Target, a lipocalin-like domain-containing protein from Ohtaekwangia (possibly one domain of it): MRALPLLGFLLLFACAEKDLTDLQAAWKIDSVYNYYNGYGLMTYGSDPEIIYHFQPDGRLRMTLDKEFRYLFYELKQDTLTYTDNKSRIVEKFTVLSISDEQLALQKKKTPLFNEKRQDRYEIRYLSKVHED

Starting minibinder, 77 residues: DEEERRRTVKITAKDPEKLAKKMREYVKRKGIKTLDVFVKGGFVYVRVKPDSLPKSQQPTPSELAYIIRHIIHQVEQ

In silico complex, binder last:
């Protein structure tokens, strides 16, 4: 009987489905952590303030004021990828956490100031926006 | 209070007092009159001074973070 491998397989599906379900909401950035060569910089809010809605059909709706634009998104394990309508990668994040209240996305950043060695990344901390 | 937070960057550093001193010296040397640098609770804070800039000239949080990384880069050479 292969009940243990099947049970383990089912638990993996349940975790992935819960992550995707939790992600499929509207979110806004509350704060951004910028790591730069041993320094951590926390900023609060965003400008422009964009509402990110990860829709069940695989579209990412980004709303700014009265306008909106679409990208596409894909969540594979801990990787969240945004693509445009030509399937080019626009953004790629490591998901540090997804819950029903918080989303944390990490992105490795390119060097600034022509430094040969620079260790730099950002973490976006998002909270859910209640629609309507 | 939310507007004040948007004008403030909290910095984690190994030696906050040393960083704050260097940043204040740089800010003074460059004649930057719009930024406060202070230490509170073991962190360095950099804030756009209240009423030092019109709203249209206020840096965004990401622009402020870039400015601060530039200052750190300058003082850590």
């Amino acid at each position: 009987m292969r009940a243990l491998p099947l049970l383990g397989f089912l638990l993996l599906f349940a975790c992935a489905e819960k992550d995707l379900t939790d992600l499929q909401a509207a979110w806004k950035i509350d704060s951004v952590y910028n790591y730069y060569n041993g320094y951590g910089l926390m900023t609060y809010g965003s400008d422009p303030e964009i509402i990110y809605h990860f829709q069940p059909d695989g579209r990412l709706r980004m709303t700014l004021d009265k306008e909106f634009r679409y990208l596409f998104y894909e969540l594979k394990q801990d990787t969240l990828t945004y693509t445009d309508n030509k399937s080019r990668i626009v953004e790629k994040f490591t998901v540090l956490s997804i819950s029903d209240e918080q989303l944390a996305l990490q992105k490795k950043k390119t060097p600034l100031f022509n430094e040969k060695r620079q260790d730099r990344y950002e973490i976006r901390y998002l909270s859910k926006v209640h629609e309507d | 209070d939310e507007e004040e937070r948007r004008r403030t960057v909290k910095i984690t550093a190994k030696d906050p007092e040393k960083l704050a001193k260097k940043m204040r010296e740089y800010v003074k040397r460059k004649g930057i009159k719009t930024l406060d640098v202070f230490v509170k609770g073991g962190f360095v804070y950099v804030r756009v001074k209240p009423d030092s800039l019109p709203k249209s000239q206020q840096p965004t949080p990401s622009e402020l973070a870039y400015i601060i990384r530039h200052i750190i880069h300058q003082v850590e050479q």

The site ran along the target's strands and loops from Asn34 to Glu49, with Leu112, Phe113, Glu115 and Arg120 alongside. The binder's first strand paired with the backbone of target Gly40 and Met42. Its third helix lay across a largely aromatic and hydrophobic surface formed by target Tyr36, Tyr39, Leu41, Leu112 and Phe113, while its first helix reached target Tyr44 and the loop beyond.

Every structure and binding verdict here comes from computation rather than experiment. Each substitution was made on the baseline, the best design so far.

## Design 1: Arg24→Gln

Predicted affinity was essentially unchanged by Arg24→Gln. Neither side chain, on the binder's second helix, made lasting contact with the target, which probably explains why the charge was dispensable. The starting design remained the baseline.

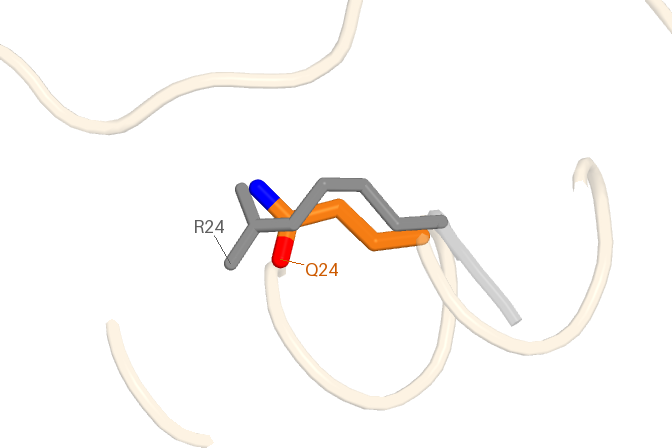
Arg24→Gln, with the old side chain in gray and the new in orange; target residues, blue in the close-ups, are too distant to be drawn here. The close-ups each come from a single predicted structure, whose polar contacts are dashed; the text counts only contacts that most of the models share.

## Design 2: His73→Asn

The calculation strongly disfavored His73→Asn. On the binder's third helix, the histidine had hydrogen-bonded to target Tyr36 and Glu115 and rested against Phe113 and Glu115. Asparagine can also form hydrogen bonds, but it is shorter and has no ring, so it may have been unable to serve these partners together. No reliable bound arrangement emerged to confirm this.

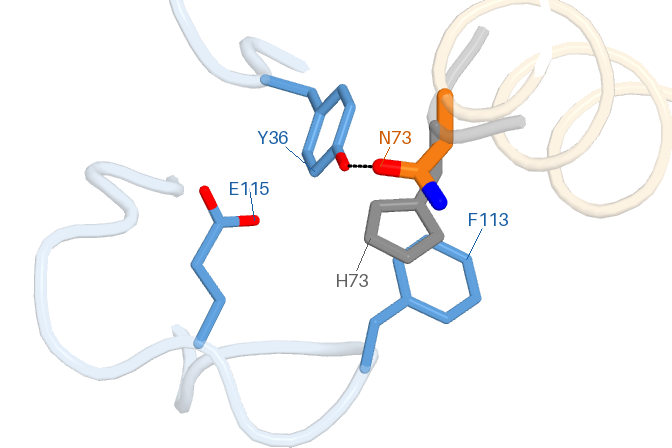
His73→Asn with target Tyr36, Phe113 and Glu115.

## Design 3: Ile11→Phe

Ile11→Phe was predicted to bind far worse. The isoleucine, on the binder's first strand, had only grazed target Gly40 and Leu41, and the variant could not be placed with confidence. A rigid aromatic ring may have disturbed the binder's own packing or the strand pairing on either side of it.

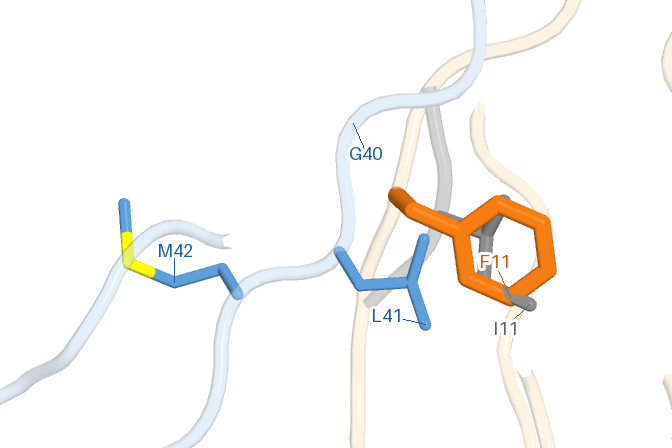
Ile11→Phe, overlaid on the baseline's pose, with target Gly40, Leu41 and Met42.

## Design 4: Ile72→Val

With Ile72→Val, predicted affinity was much lower. The isoleucine had extended from the binder's third helix onto target Tyr36 and Tyr39. Valine is one methylene smaller and might have covered those rings less fully than this baseline required, although the variant's position on the target was too uncertain to tell.

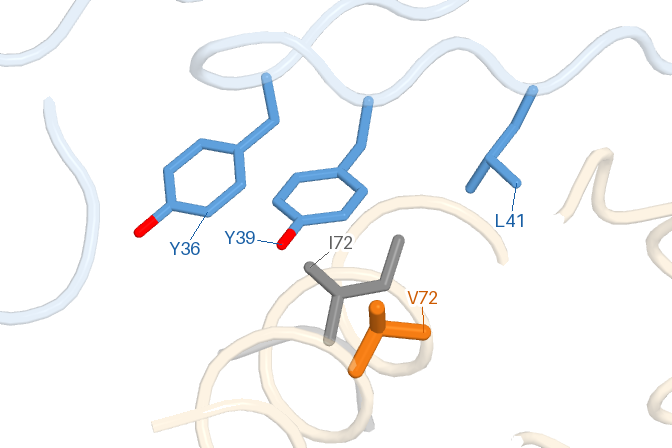
Ile72→Val with target Tyr36, Tyr39 and Leu41.

## Design 5: His70→Pro

His70→Pro was markedly inferior by the score. The binder's histidine had lain against target Phe113, whereas the variant gave no dependable complex. Proline removes the aromatic ring and lacks the backbone NH that a helix needs, so it plausibly both sacrificed a contact and distorted the third helix.

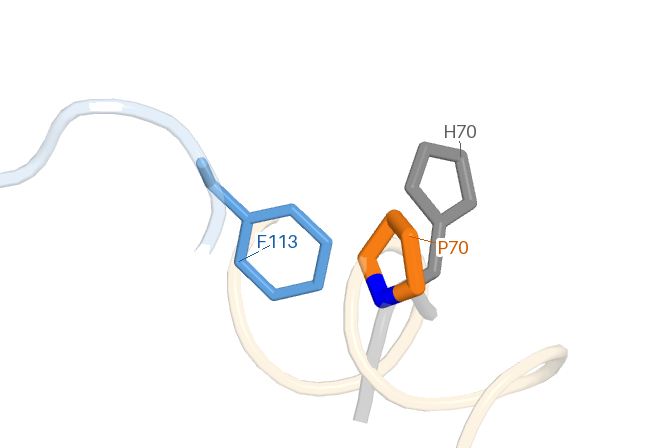
His70→Pro, overlaid on the baseline's pose, with target Phe113.

## Design 6: Arg6→Asn

Arg6→Asn lowered predicted affinity. From the binder's first helix, the arginine had packed against target Gly45, hydrogen-bonded to the Ser46 backbone and formed a salt bridge with Glu49. Asparagine merely brushed Tyr44 and Gly45, apparently lacking the reach and charge to engage this loop.

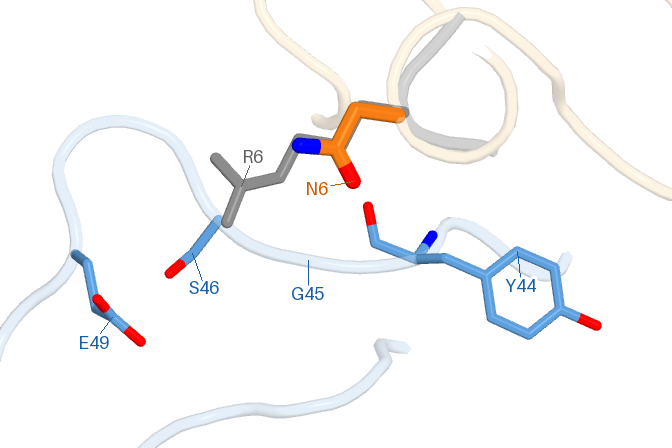
Arg6→Asn with target Tyr44, Gly45, Ser46 and Glu49.

## Design 7: Ile72→Ala

Ile72→Ala was heavily disfavored by the calculation. As with valine, no trustworthy bound model was obtained. Alanine's lone methyl group presumably left little of the hydrophobic surface that the binder's isoleucine had offered to target Tyr36 and Tyr39.

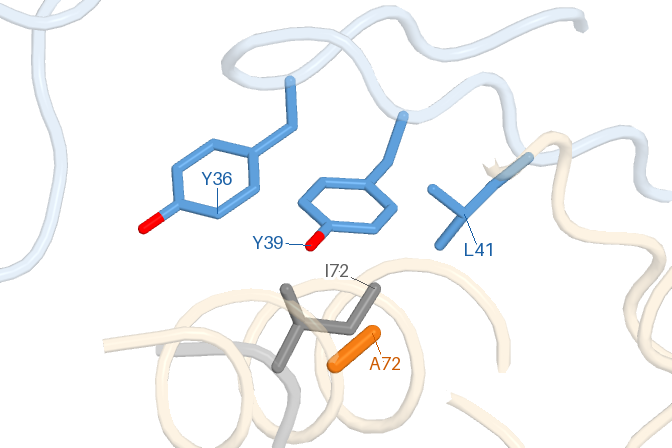
Ile72→Ala, overlaid on the baseline's pose, with target Tyr36, Tyr39 and Leu41.

## Design 8: Thr8→Glu

Thr8→Glu was predicted to bind worse. On the binder's first strand, threonine had skimmed target Met42 and Tyr44, and glutamate skimmed only Met42. Such faint contacts do not explain the result, though β-branched threonine generally suits a strand better.

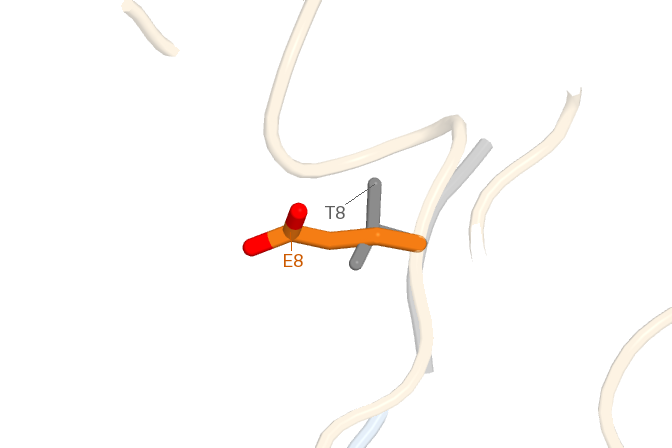
Thr8→Glu, with no target residue near enough to be drawn.

## Design 9: Glu76→Leu

Glu76→Leu was inferior by the score. Near the end of the binder's third helix, glutamate had both leaned on target Tyr39 and hydrogen-bonded to it. Leucine kept the packing but could not make the bond, suggesting that this tyrosine was better served by a polar partner here.

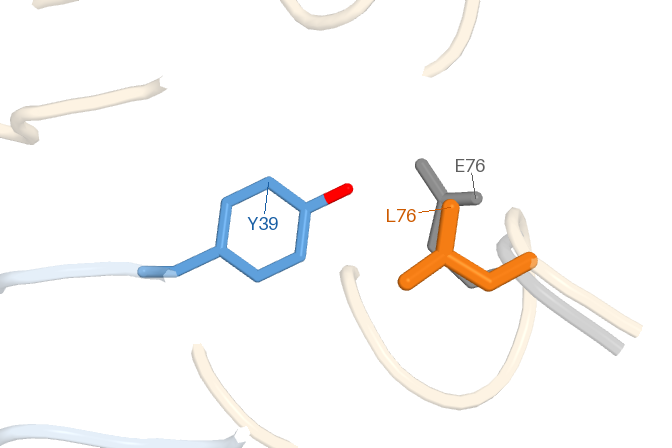
Glu76→Leu with target Tyr39.

## Design 10: His70→Tyr

Predicted affinity rose with His70→Tyr, which became the new baseline. Like the histidine, the binder's tyrosine lay against target Phe113, and its larger ring may have made a better aromatic partner. Nearby, binder Arg69 gained packing against target Asn34, while binder His73 lost its hydrogen bond to target Tyr36.

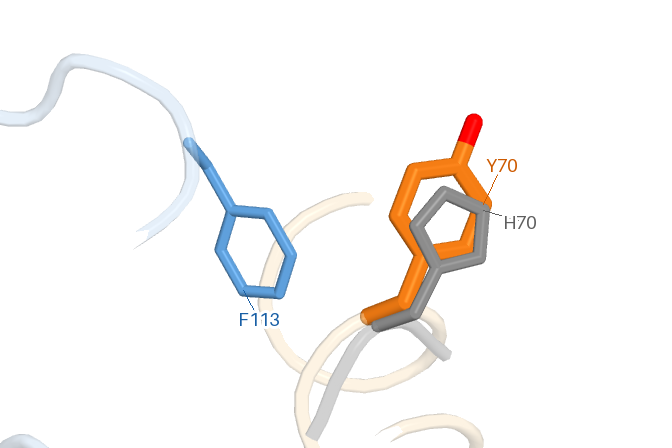
His70→Tyr with target Phe113.

## Design 11: Lys10→Val

Lys10→Val scored about level with the Tyr70 baseline and was not retained. This residue of the binder's first strand hydrogen-bonded to target Met42 backbone to backbone, which valine did as well. The packing of binder Arg69 against target Asn34 disappeared without evident cost.

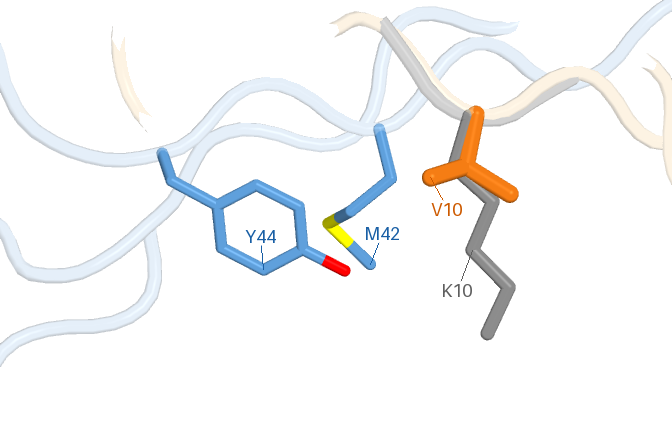
Lys10→Val with target Met42 and Tyr44.

## Design 12: His73→Asp

The calculation disfavored His73→Asp. The binder's aspartate still touched target Phe113 and made a hydrogen bond to Tyr36, but it replaced histidine's bond and packing with Glu115 by a close approach of negative charges. Repulsion probably added to the loss of the ring, which asparagine had also lacked.

Elsewhere, binder Arg69 and Ile72 stopped packing on target Asn34 and Tyr36, respectively. A salt bridge from binder Arg6 to target Glu49 and packing of binder Thr12 on target Gly40 appeared, evidently without compensating.

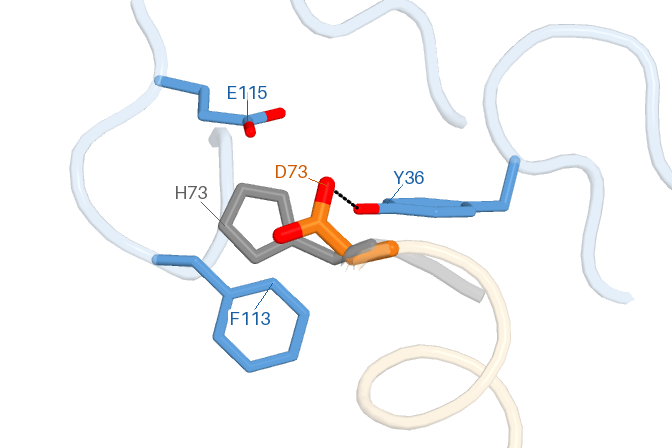
His73→Asp with target Tyr36, Phe113 and Glu115.

## Design 13: Arg5→Lys

Arg5→Lys made no appreciable difference to predicted affinity, and the baseline stood. Both residues reached from the binder's first helix to lie against target Tyr44, so either long, basic side chain seemed adequate. Binder Arg69 again lost its packing on target Asn34.

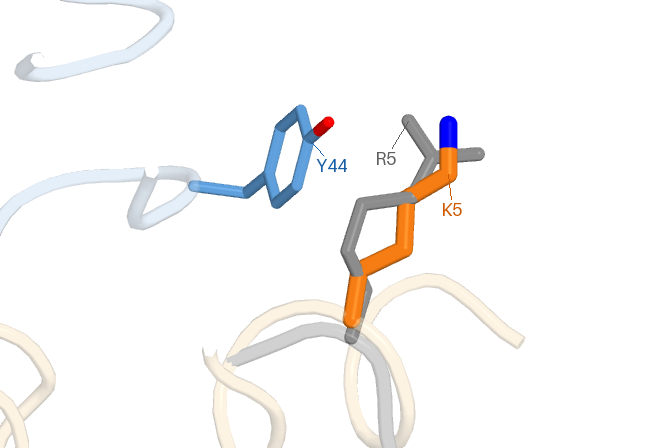
Arg5→Lys with target Tyr44.

## Design 14: Lys10→Arg

Lys10→Arg was predicted to bind about as well as the baseline and was not kept. The backbone bond to target Met42 persisted, while binder Arg69 ceased to pack on target Asn34. Together with the valine variant, this suggested that binder position 10 contributed mainly through its backbone.

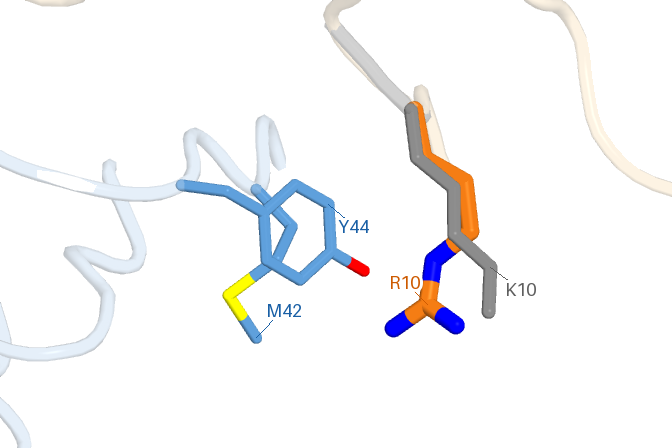
Lys10→Arg with target Met42 and Tyr44.

## Design 15: Lys40→Glu

The calculation was indifferent to Lys40→Glu, so the baseline was unchanged. Neither residue, on the binder's second strand, had a persistent partner on the target. Even a charge reversal was tolerated, presumably because it lay outside the interface.

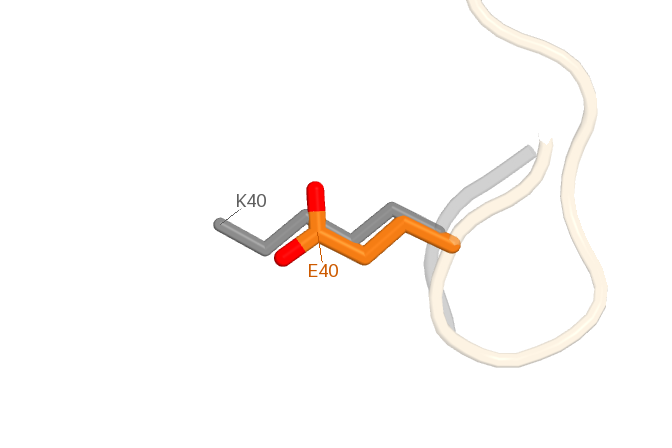
Lys40→Glu, with no target residue near enough to be drawn.

## Design 16: Ala65→Met

Predicted affinity was far lower with Ala65→Met. On the binder's third helix, alanine had lightly touched target Asn34, Leu41 and Thr43; methionine pressed against these and Met42. Meanwhile, binder Arg69 lost its packing on target Asn34 and Leu41, and binder Arg6 its hydrogen bond to the target's Ser46 backbone. The larger side chain seems to have acted as a wedge, gaining contacts at the expense of the surrounding fit.

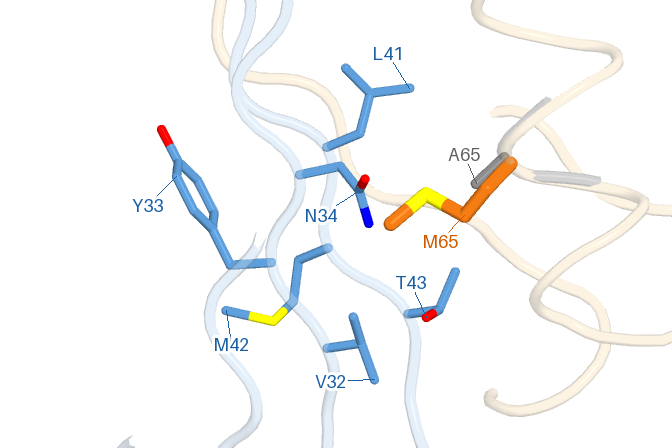
Ala65→Met with target Val32, Tyr33, Asn34, Leu41, Met42 and Thr43.

## Design 17: Arg69→Met

Arg69→Met was superior by the score and was carried forward with Tyr70 as the baseline. The arginine, on the binder's third helix, had hydrogen-bonded to and packed on target Asn34, but it also sat among Tyr36, Leu41, Leu112 and Phe113, close to the like charge of Arg120. Methionine gave up Asn34 and kept the hydrophobic contacts. Removing a positive charge from these surroundings probably outweighed the lost hydrogen bond.

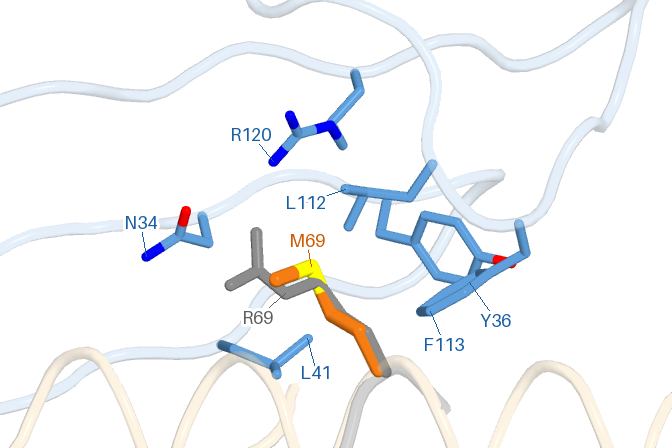
Arg69→Met with target Asn34, Tyr36, Leu41, Leu112, Phe113 and Arg120.

## Design 18: Ile72→Val

On the new baseline, Ile72→Val left predicted affinity about the same and was not adopted. The binder's valine kept isoleucine's packing on target Tyr36 and Tyr39, and binder His73 regained its hydrogen bond to Tyr36. The same substitution had been strongly disfavored in the starting design. Met69 and Tyr70 may have anchored the helix well enough to tolerate a smaller residue, though their separate shares in this were not tested.

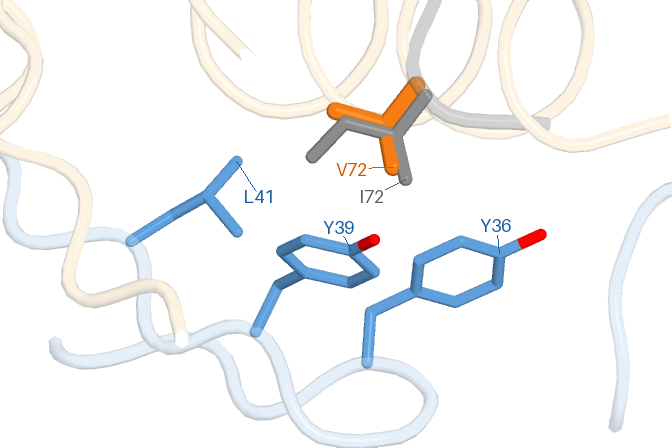
Ile72→Val with target Tyr36, Tyr39 and Leu41.

## The final design and the site's preferences

The best design overall carried Arg69→Met + His70→Tyr. It was predicted to bind far better than the starting minibinder, with a confidently modelled interface.

Final sequence: DEEERRRTVKITAKDPEKLAKKMREYVKRKGIKTLDVFVKGGFVYVRVKPDSLPKSQQPTPSELAYIIMYIIHQVEQ

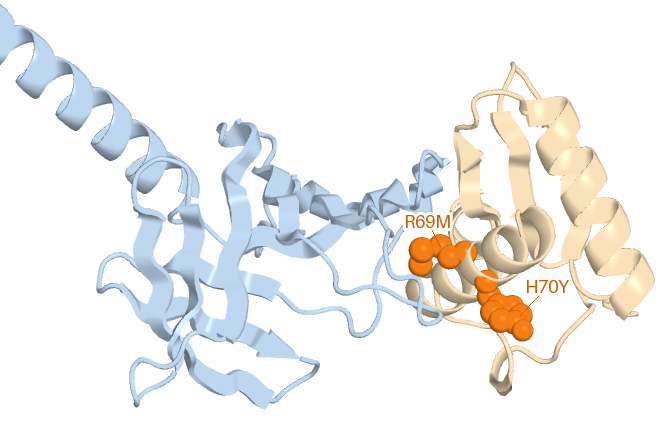
The final complex, with the target in pale blue, the binder in pale orange and the side chains that differ from the start as orange spheres.

The predictions favored a close fit between the binder's third helix and the target's hydrophobic surface. Binder position 69 did better with uncharged, flexible methionine, and position 70 with tyrosine against target Phe113. Position 72 called for a branched hydrophobic residue on target Tyr36 and Tyr39, with isoleucine the safer choice and valine tolerated only in the improved helix. Histidine was preferred at 73, bridging target Phe113 and Glu115, and hydrogen-bonding glutamate at 76, beside target Tyr39. Binder Tyr66 and Ile68 completed this face but were not varied.

Beside the helix, binder positions 10 and 12 supplied backbone pairing with target Met42 and Gly40, and the side chain at 10 could vary. Either arginine or lysine served at binder position 5. Arginine at 6 was favored over asparagine in the starting design, although it was not among the final contacts.

The calculations argued against added bulk at binder positions 11 and 65, proline at 70, alanine at 72, small polar residues at 73, leucine at 76 and glutamate at 8. They also suggested avoiding positive charge beside target Arg120 and negative charge beside target Glu115.